A nanobody against the fluoride channel FluC

Our starting design is a nanobody (VHH) modelled against FluC, a fluoride-specific ion channel from Cyanophyceae. Every structure here is computed, and every effect on binding is a judgement drawn from a predicted interface, with nothing measured.

Target sequence: MLDLGMRGAIAISLGAVFGALSRYFVTLLFNLLFTTTFPLGTFVINLTGCIGIGFVTTLLGAQLTSLSPDVKLLLVTGFMGSYTTFSTYGLETFALLQSAQTGRAIAYWLGSAVAALPCVYLGVSLARWGQSL

Starting nanobody: QVQLQESGGGLVQAGGSLRLSCAASGTIDIIKYMGWYRQAPGKERELVAGILVFGITEYADSVKGRFTISRDNAKNTVYLQMNSLKPEDTAVYYCAVIINKGVYPNDSELYWGQGTQVTVSS

Predicted starting complex, target first:
Amino acid sequence: MLDLGMRGAIAISLGAVFGALSRYFVTLLFNLLFTTTFPLGTFVINLTGCIGIGFVTTLLGAQLTSLSPDVKLLLVTGFMGSYTTFSTYGLETFALLQSAQTGRAIAYWLGSAVAALPCVYLGVSLARWGQSL
Amino acid sequence: QVQLQESGGGLVQAGGSLRLSCAASGTIDIIKYMGWYRQAPGKERELVAGILVFGITEYADSVKGRFTISRDNAKNTVYLQMNSLKPEDTAVYYCAVIINKGVYPNDSELYWGQGTQVTVSS
């Protein structure tokens, strides 16, 4: 019982370290490459995360009996939990509104929300394509 | 506190050259953008040239081929080499920098220099 809890915590922790570092470096890279106030880093991170979660959960669903619960904890709870960010998405939308960039704020706010589901669908479709090959 | 030190302005005859420099001090943060803007009397401030930390440059059409922007990241200094100067280039030239205080666009801050006068006589 405690040994299974310890393995889960370790798996989540390993995934979370890489997820958080990936978000940090991707966000930094986009901030250095562009002068725009549109939050390109967070936008790309959250949408690629939607693709990734659709892909990973489809593969894991097809492999239910053969894969360790630790792999799901590492990839989904750990990595994706720290890689994507809803709180930063909210904060960056608020910052755009406070600086009177309402058009940019609406595009980011609604664009992220609207694109999320198609991105999950894309991830699911890619996983199914890979399984059919 | 971030400070911008501009130099190299002055009076020059048409066809002449000047080299502007702007040194940024008072920060250890990455300066992701350094550029030059100018404002002639009665006109709005307009872009002249800019350069990103990775070396991507931009120029106004009116100065393309005559002006060259460069930066020294070790000294946090931007240079504007102005060749074949015209009376139309007469303006106050302002150094502008965008300092990256964090990883997000909202963490970036824009700073302006005091301006240096460039006068091109015919």

Numbering runs sequentially along each chain, with no antibody scheme. How does the nanobody sit? In CDR1, Ile30 and Lys32 rest against target Leu32, and Tyr33 against target Thr35. Lys32 also hydrogen-bonds to the side chain of target Asn31 and the backbone of target Asn31 and Phe34. In CDR2, Phe54 covers target Leu32 and Leu33.

In CDR3, Ile98 meets target Thr35, Val103 lies across target Tyr24, Thr27 and Leu28, Tyr104 touches target Thr27 and Thr88, and Pro105 sits on target Thr37. Binder Asn100, Ser108 and the backbone of Gly102 and Tyr104 all hydrogen-bond to target Asn31. Each mutant is made from, and compared with, the best design so far, which we call the parent.

1. Is p.Asn106His, in CDR3, good or bad for binding? Result: Good, and by a large predicted margin. The asparagine only grazes target Ala95, whereas the histidine settles against both Leu91 and Ala95 on a target helix. Its broad ring probably covers this nonpolar patch better than a small amide can. The gain comes even though binder Asn100 loses its hydrogen bond to target Asn31. This mutant becomes the parent.

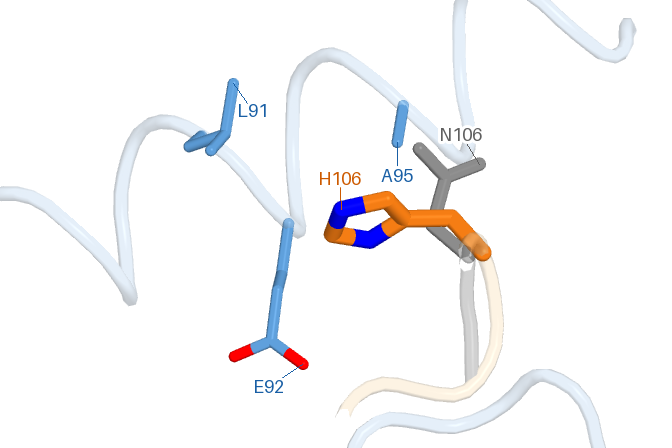
The p.Asn106His site, with the old side chain in gray, the new one in orange, and target Leu91, Glu92 and Ala95 in blue. These views use one predicted model apiece and draw its polar contacts as dashes; the text goes by what most predictions agree on, which may be fewer bonds.

2. Does the CDR3 mutant p.Tyr104Gln retain less affinity than the parent? Result: Yes, it is predicted to retain less. The backbone hydrogen bond to target Asn31 survives, but the packing against target Thr27 and Thr88 goes, and binder His106 slips off target Ala95. New CDR2 contacts with target Leu29, Leu32 and Leu33 do not compensate. The aromatic ring seems to bridge the helical threonines in a way that a slender, polar glutamine cannot. We keep Tyr104.

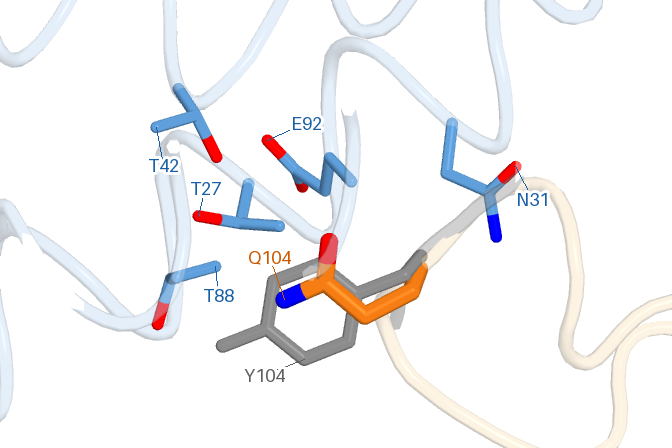
The p.Tyr104Gln site beside target Thr27, Asn31, Thr42, Thr88 and Glu92.

3. Does p.Pro105Leu, next along CDR3, damage binding? Result: It does; predicted binding suffers badly. Proline rests on Thr37 in a target loop, but the leucine mutant cannot be placed reliably, so we have no new contacts to read. Proline restricts the backbone, and it may help shape the loop that presents binder Tyr104 and His106. The parent stands.

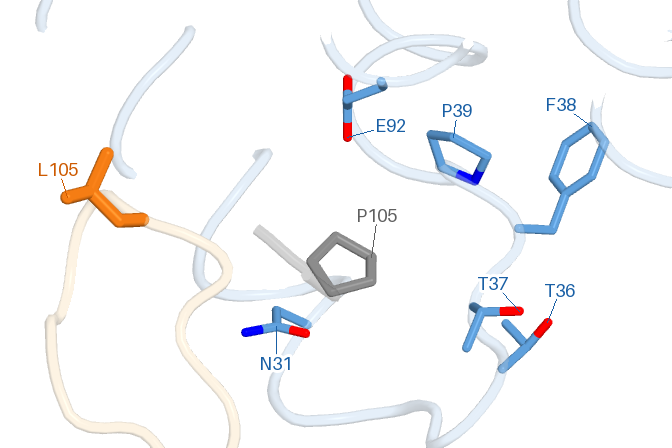
The p.Pro105Leu mutant laid onto the parent's pose, near target Asn31, Thr36, Thr37, Phe38, Pro39 and Glu92.

4. Is it correct to say that p.Tyr33Leu, in CDR1, outperforms the parent? Result: No; it is predicted to underperform. Tyrosine leans on Thr35 in the target loop, while leucine finds no lasting contact. Binder Ile98 loses that threonine too, although binder Asn100 regains its bond to target Asn31. Being hydrophobic is apparently not enough here, and the ring's reach or flat face may matter. Tyr33 stays.

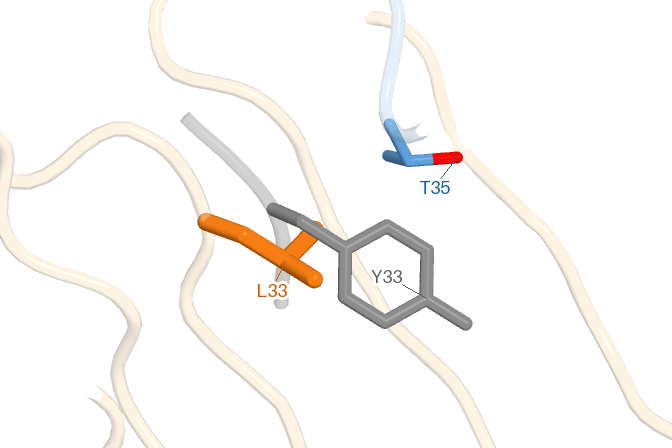
The p.Tyr33Leu site with target Thr35.

5. Are p.Tyr33Thr in CDR1 and p.Val53Ile in CDR2, taken together, good or bad for binding? Result: Bad, by prediction. Threonine only brushes target Thr35, and position 53 stays at the fringe of target Leu32 with either side chain. Binder Ile98 leaves target Thr35, and target Asn31 trades its bond with the Tyr104 backbone for one with Asn100. The contacts cast suspicion on the missing ring, but this mutant cannot separate the mutations. We set the pair aside.

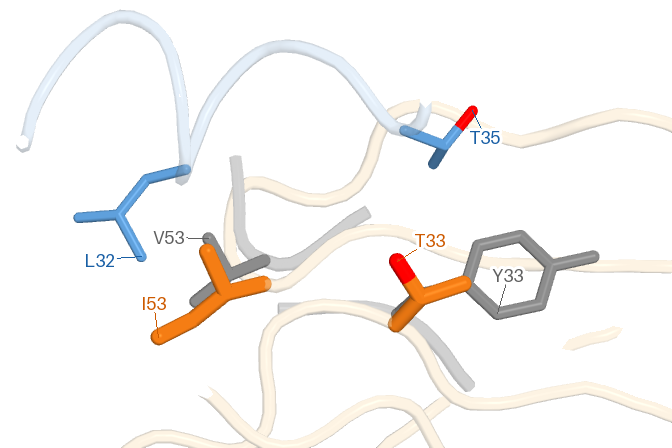
The p.Tyr33Thr and p.Val53Ile sites with target Leu32 and Thr35.

6. Does p.Tyr33Arg leave the nanobody with less affinity than the parent? Result: Yes, its computed affinity is lower. Arginine is long enough to lie against target Thr35 as tyrosine does. The mutant even adds contacts, from binder Lys32 and Asn100 to target Asn31 and from binder Val53 to target Leu32. The contacts therefore do not explain the loss; perhaps a flexible, charged chain is a poor substitute for a rigid ring. The parent is unchanged.

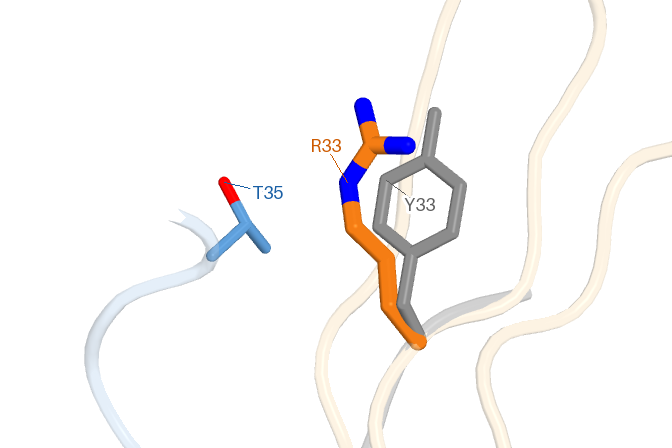
The p.Tyr33Arg site with target Thr35.

7. Do the CDR3 mutations p.Asn100Gln and p.His106Tyr together damage binding? Result: They do; modelled binding falls sharply. In the parent, Asn100 skims target Asn31 and Leu32, and His106 lies against target Leu91 and Ala95. The mutant has no trustworthy placement to compare with that. Both side chains grow, so crowding is possible, but we cannot assign blame to either. Neither is carried forward.

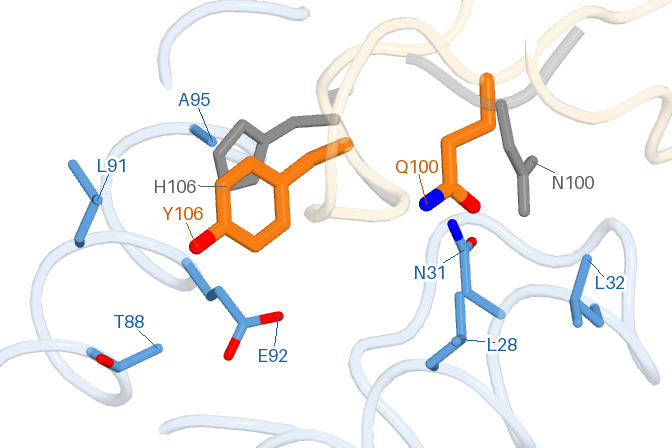
The p.Asn100Gln and p.His106Tyr mutant laid onto the parent's pose, near target Leu28, Asn31, Leu32, Thr88, Leu91, Glu92 and Ala95.

8. Can we say that p.Tyr33Glu outperforms the parent? Result: We cannot; it is predicted to do far worse. Glutamate scarcely reaches target Thr35, binder Ile98 loses its hold there, and the Tyr104 backbone no longer bonds to target Asn31. Gains by binder Val53 on target Leu32 and Asn100 on target Asn31 do not rescue it. Beyond the loss of the ring, a carboxylate with no evident partner may be costly to draw out of water. We keep the tyrosine.

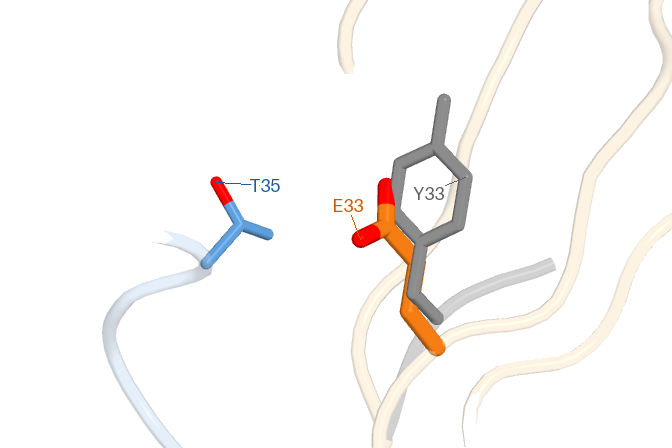
The p.Tyr33Glu site with target Thr35.

9. Good or bad for binding: p.Lys32Gln, in CDR1? Result: Bad, with a large predicted loss. Lysine donates hydrogen bonds to the target's Asn31 side chain and its backbone at Asn31 and Phe34, near the end of a helix. With glutamine, no dependable binding arrangement emerges. A positive amino group suits the carbonyl oxygens exposed at a helix end, and a shorter, neutral amide probably cannot gather them in the same way. Lys32 remains.

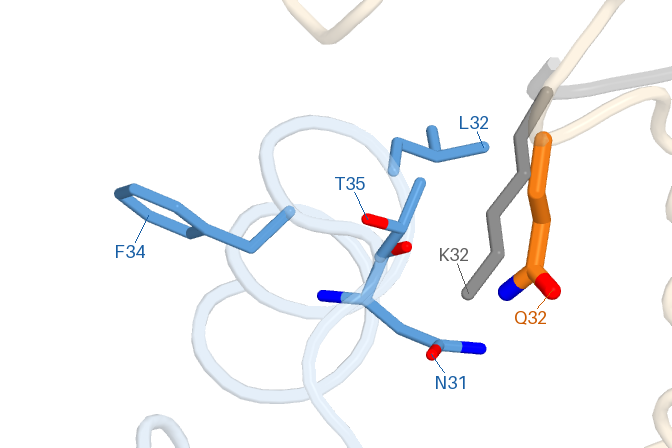
The p.Lys32Gln mutant laid onto the parent's pose, near target Asn31, Leu32, Phe34 and Thr35.

10. Does the p.Tyr33Val mutant retain less affinity than the parent? Result: Yes, it is expected to retain less. Valine makes only glancing contact with target Thr35, and binder Ile98 again comes away. Binder Leu52 picks up that threonine, Val53 meets target Leu32 and Asn100 bonds to target Asn31, yet the parent stays ahead. Nonpolar, polar and charged replacements have all fallen short, which suggests that the aromatic shape matters.

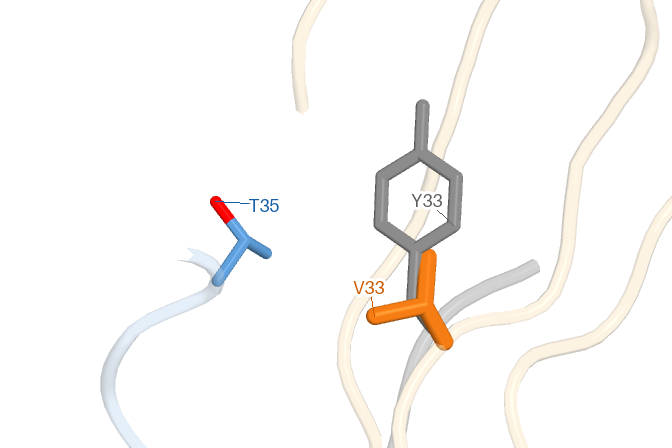
The p.Tyr33Val site with target Thr35.

11. Does p.Asn100Met, in CDR3, damage binding? Result: It doesn't; predicted binding improves. The parent's asparagine hardly engages target Asn31 and Leu32, whereas methionine packs against both. With the original hydrogen bond already gone, there is probably little to lose, and a long, pliable, nonpolar chain suits the neighbouring leucine. Met100 joins His106 in the new parent.

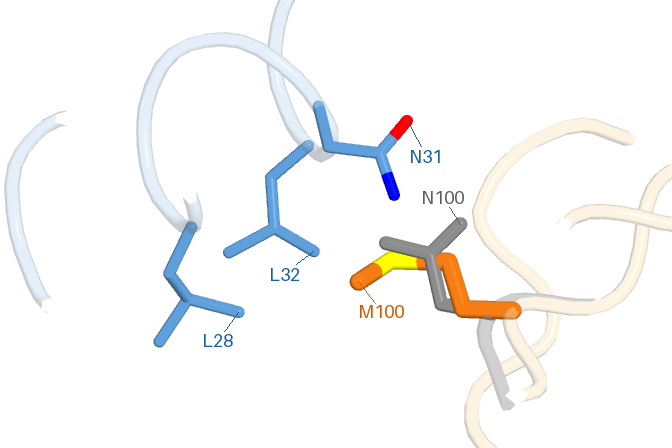
The p.Asn100Met site with target Leu28, Asn31 and Leu32.

12. Is it correct that a mutant with p.Val53Ile in CDR2 and p.Val103Ile in CDR3 outperforms the parent? Result: Yes; it is predicted to bind better. Position 53 still only grazes target Leu32. Ile103, like the parent's valine, lies across target Tyr24, Thr27 and Leu28 and bonds through its backbone to target Asn31. The unchanged partners leave the gain unexplained. An extra carbon may fill that largely nonpolar helix face more snugly, but neither mutation is tested alone. Both pass into the new parent.

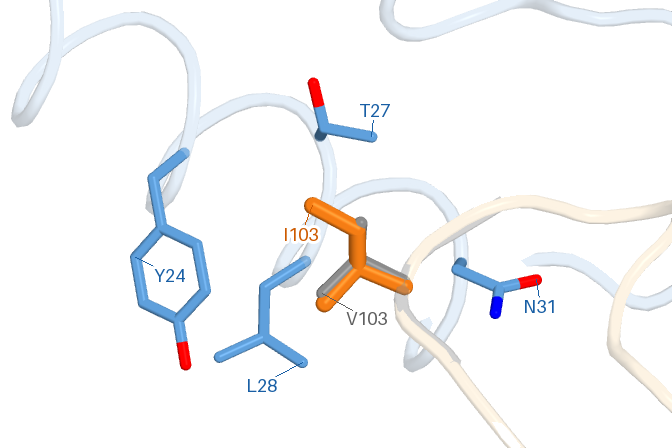
The p.Val103Ile site with target Tyr24, Thr27, Leu28 and Asn31.

13. Is p.Ile103Gln good or bad for binding? Result: Bad, as computed. Glutamine keeps the packing against target Tyr24, Thr27 and Leu28 and adds a hydrogen bond to Thr27, but loses the backbone bond to target Asn31. Binder Ser108 gains a bond to that asparagine. Why don't the new bonds pay off? Probably they only replace bonds to water, while a polar amide matches this surface less well than isoleucine. We keep Ile103.

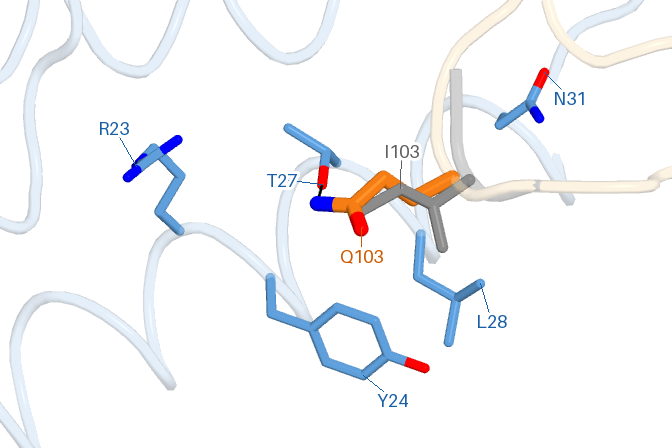
The p.Ile103Gln site with target Arg23, Tyr24, Thr27, Leu28 and Asn31.

14. Does a mutant carrying p.Pro105Val and p.Ser108Arg, both in CDR3, retain less affinity than the parent? Result: Yes, its predicted affinity is lower. Valine preserves proline's contact with target Thr37. Where serine only brushes target Asn31, arginine hydrogen-bonds to it and to the target backbone at Phe34, Thr35 and Thr36. Meanwhile binder Lys32 loses its bond to the Asn31 side chain, and binder Tyr33 and Ile98 leave Thr35. Arginine may displace these residues, or removing proline may loosen the loop; we cannot tell which. Neither mutation is kept.

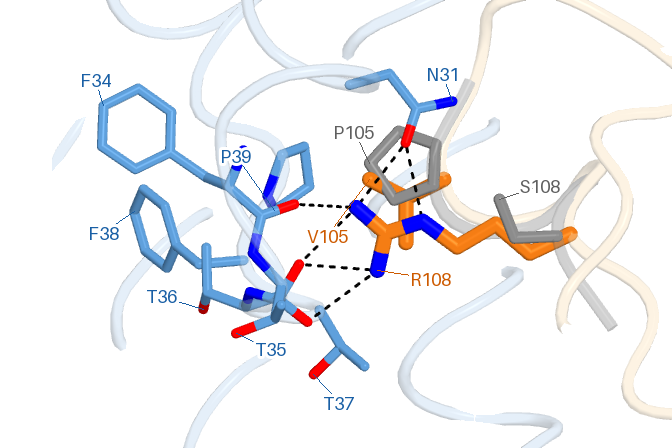
The p.Pro105Val and p.Ser108Arg sites with target Asn31 and Phe34 through Pro39.

15. Does p.Glu58Asp, in CDR2, damage binding? Result: It doesn't; predicted binding is about the same. Neither side chain makes persistent contact with the target, so shortening it while keeping its negative charge presumably leaves the interface alone. The parent stands.

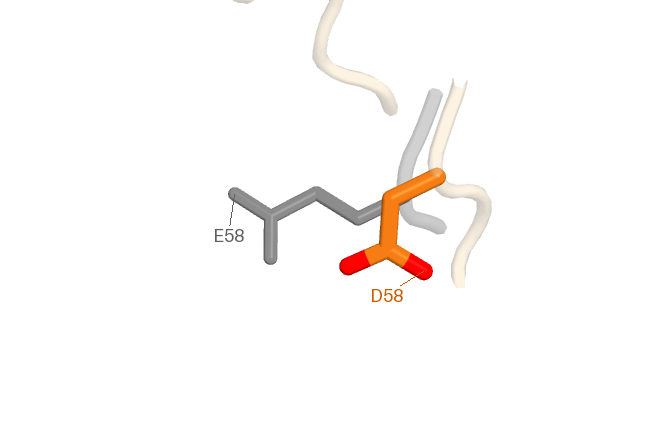
The p.Glu58Asp site, with no target residue near enough to be drawn.

The best design overall is therefore mutant 12, which carries p.Val53Ile, p.Asn100Met, p.Val103Ile and p.Asn106His. It is predicted to bind far better than the starting design, though confidence in its modelled interface is only moderate.

Final nanobody: QVQLQESGGGLVQAGGSLRLSCAASGTIDIIKYMGWYRQAPGKERELVAGILIFGITEYADSVKGRFTISRDNAKNTVYLQMNSLKPEDTAVYYCAVIIMKGIYPHDSELYWGQGTQVTVSS

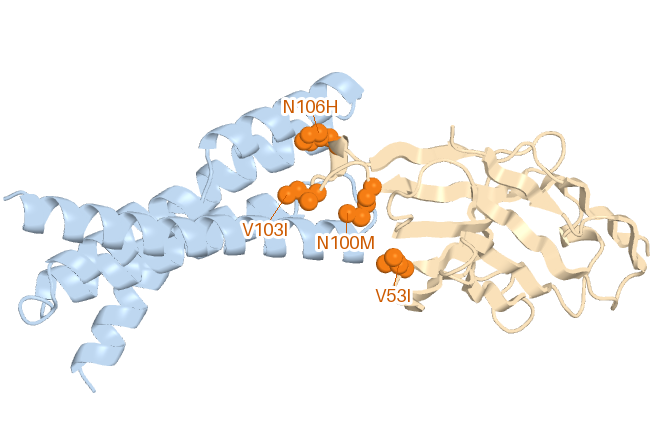
The whole final complex, with the target in pale blue, the binder in pale orange and the side chains that differ from the start as orange spheres.

So what does this target want from a binder? The predictions favor hydrogen bonds centred on target Asn31, supplied by binder Lys32 and the backbone of residues 102 to 104, with close packing all around. On the target's helices, they favor histidine at binder position 106 against Leu91 and Ala95, tyrosine at 104 against Thr27 and Thr88, a branched nonpolar side chain at 103 against Tyr24, Thr27 and Leu28, and methionine at 100 against Asn31 and Leu32. On the target's loop, they favor tyrosine at binder position 33 against Thr35 and proline at 105 against Thr37. Binder Ile30, Phe54 and Ile98 add nonpolar contacts, though no mutant tests them.

The predictions argue against giving up the rings at 33 and 104, the lysine at 32 or the proline at 105, and against a polar amide at 103. They also caution against chasing new hydrogen bonds at the expense of established packing.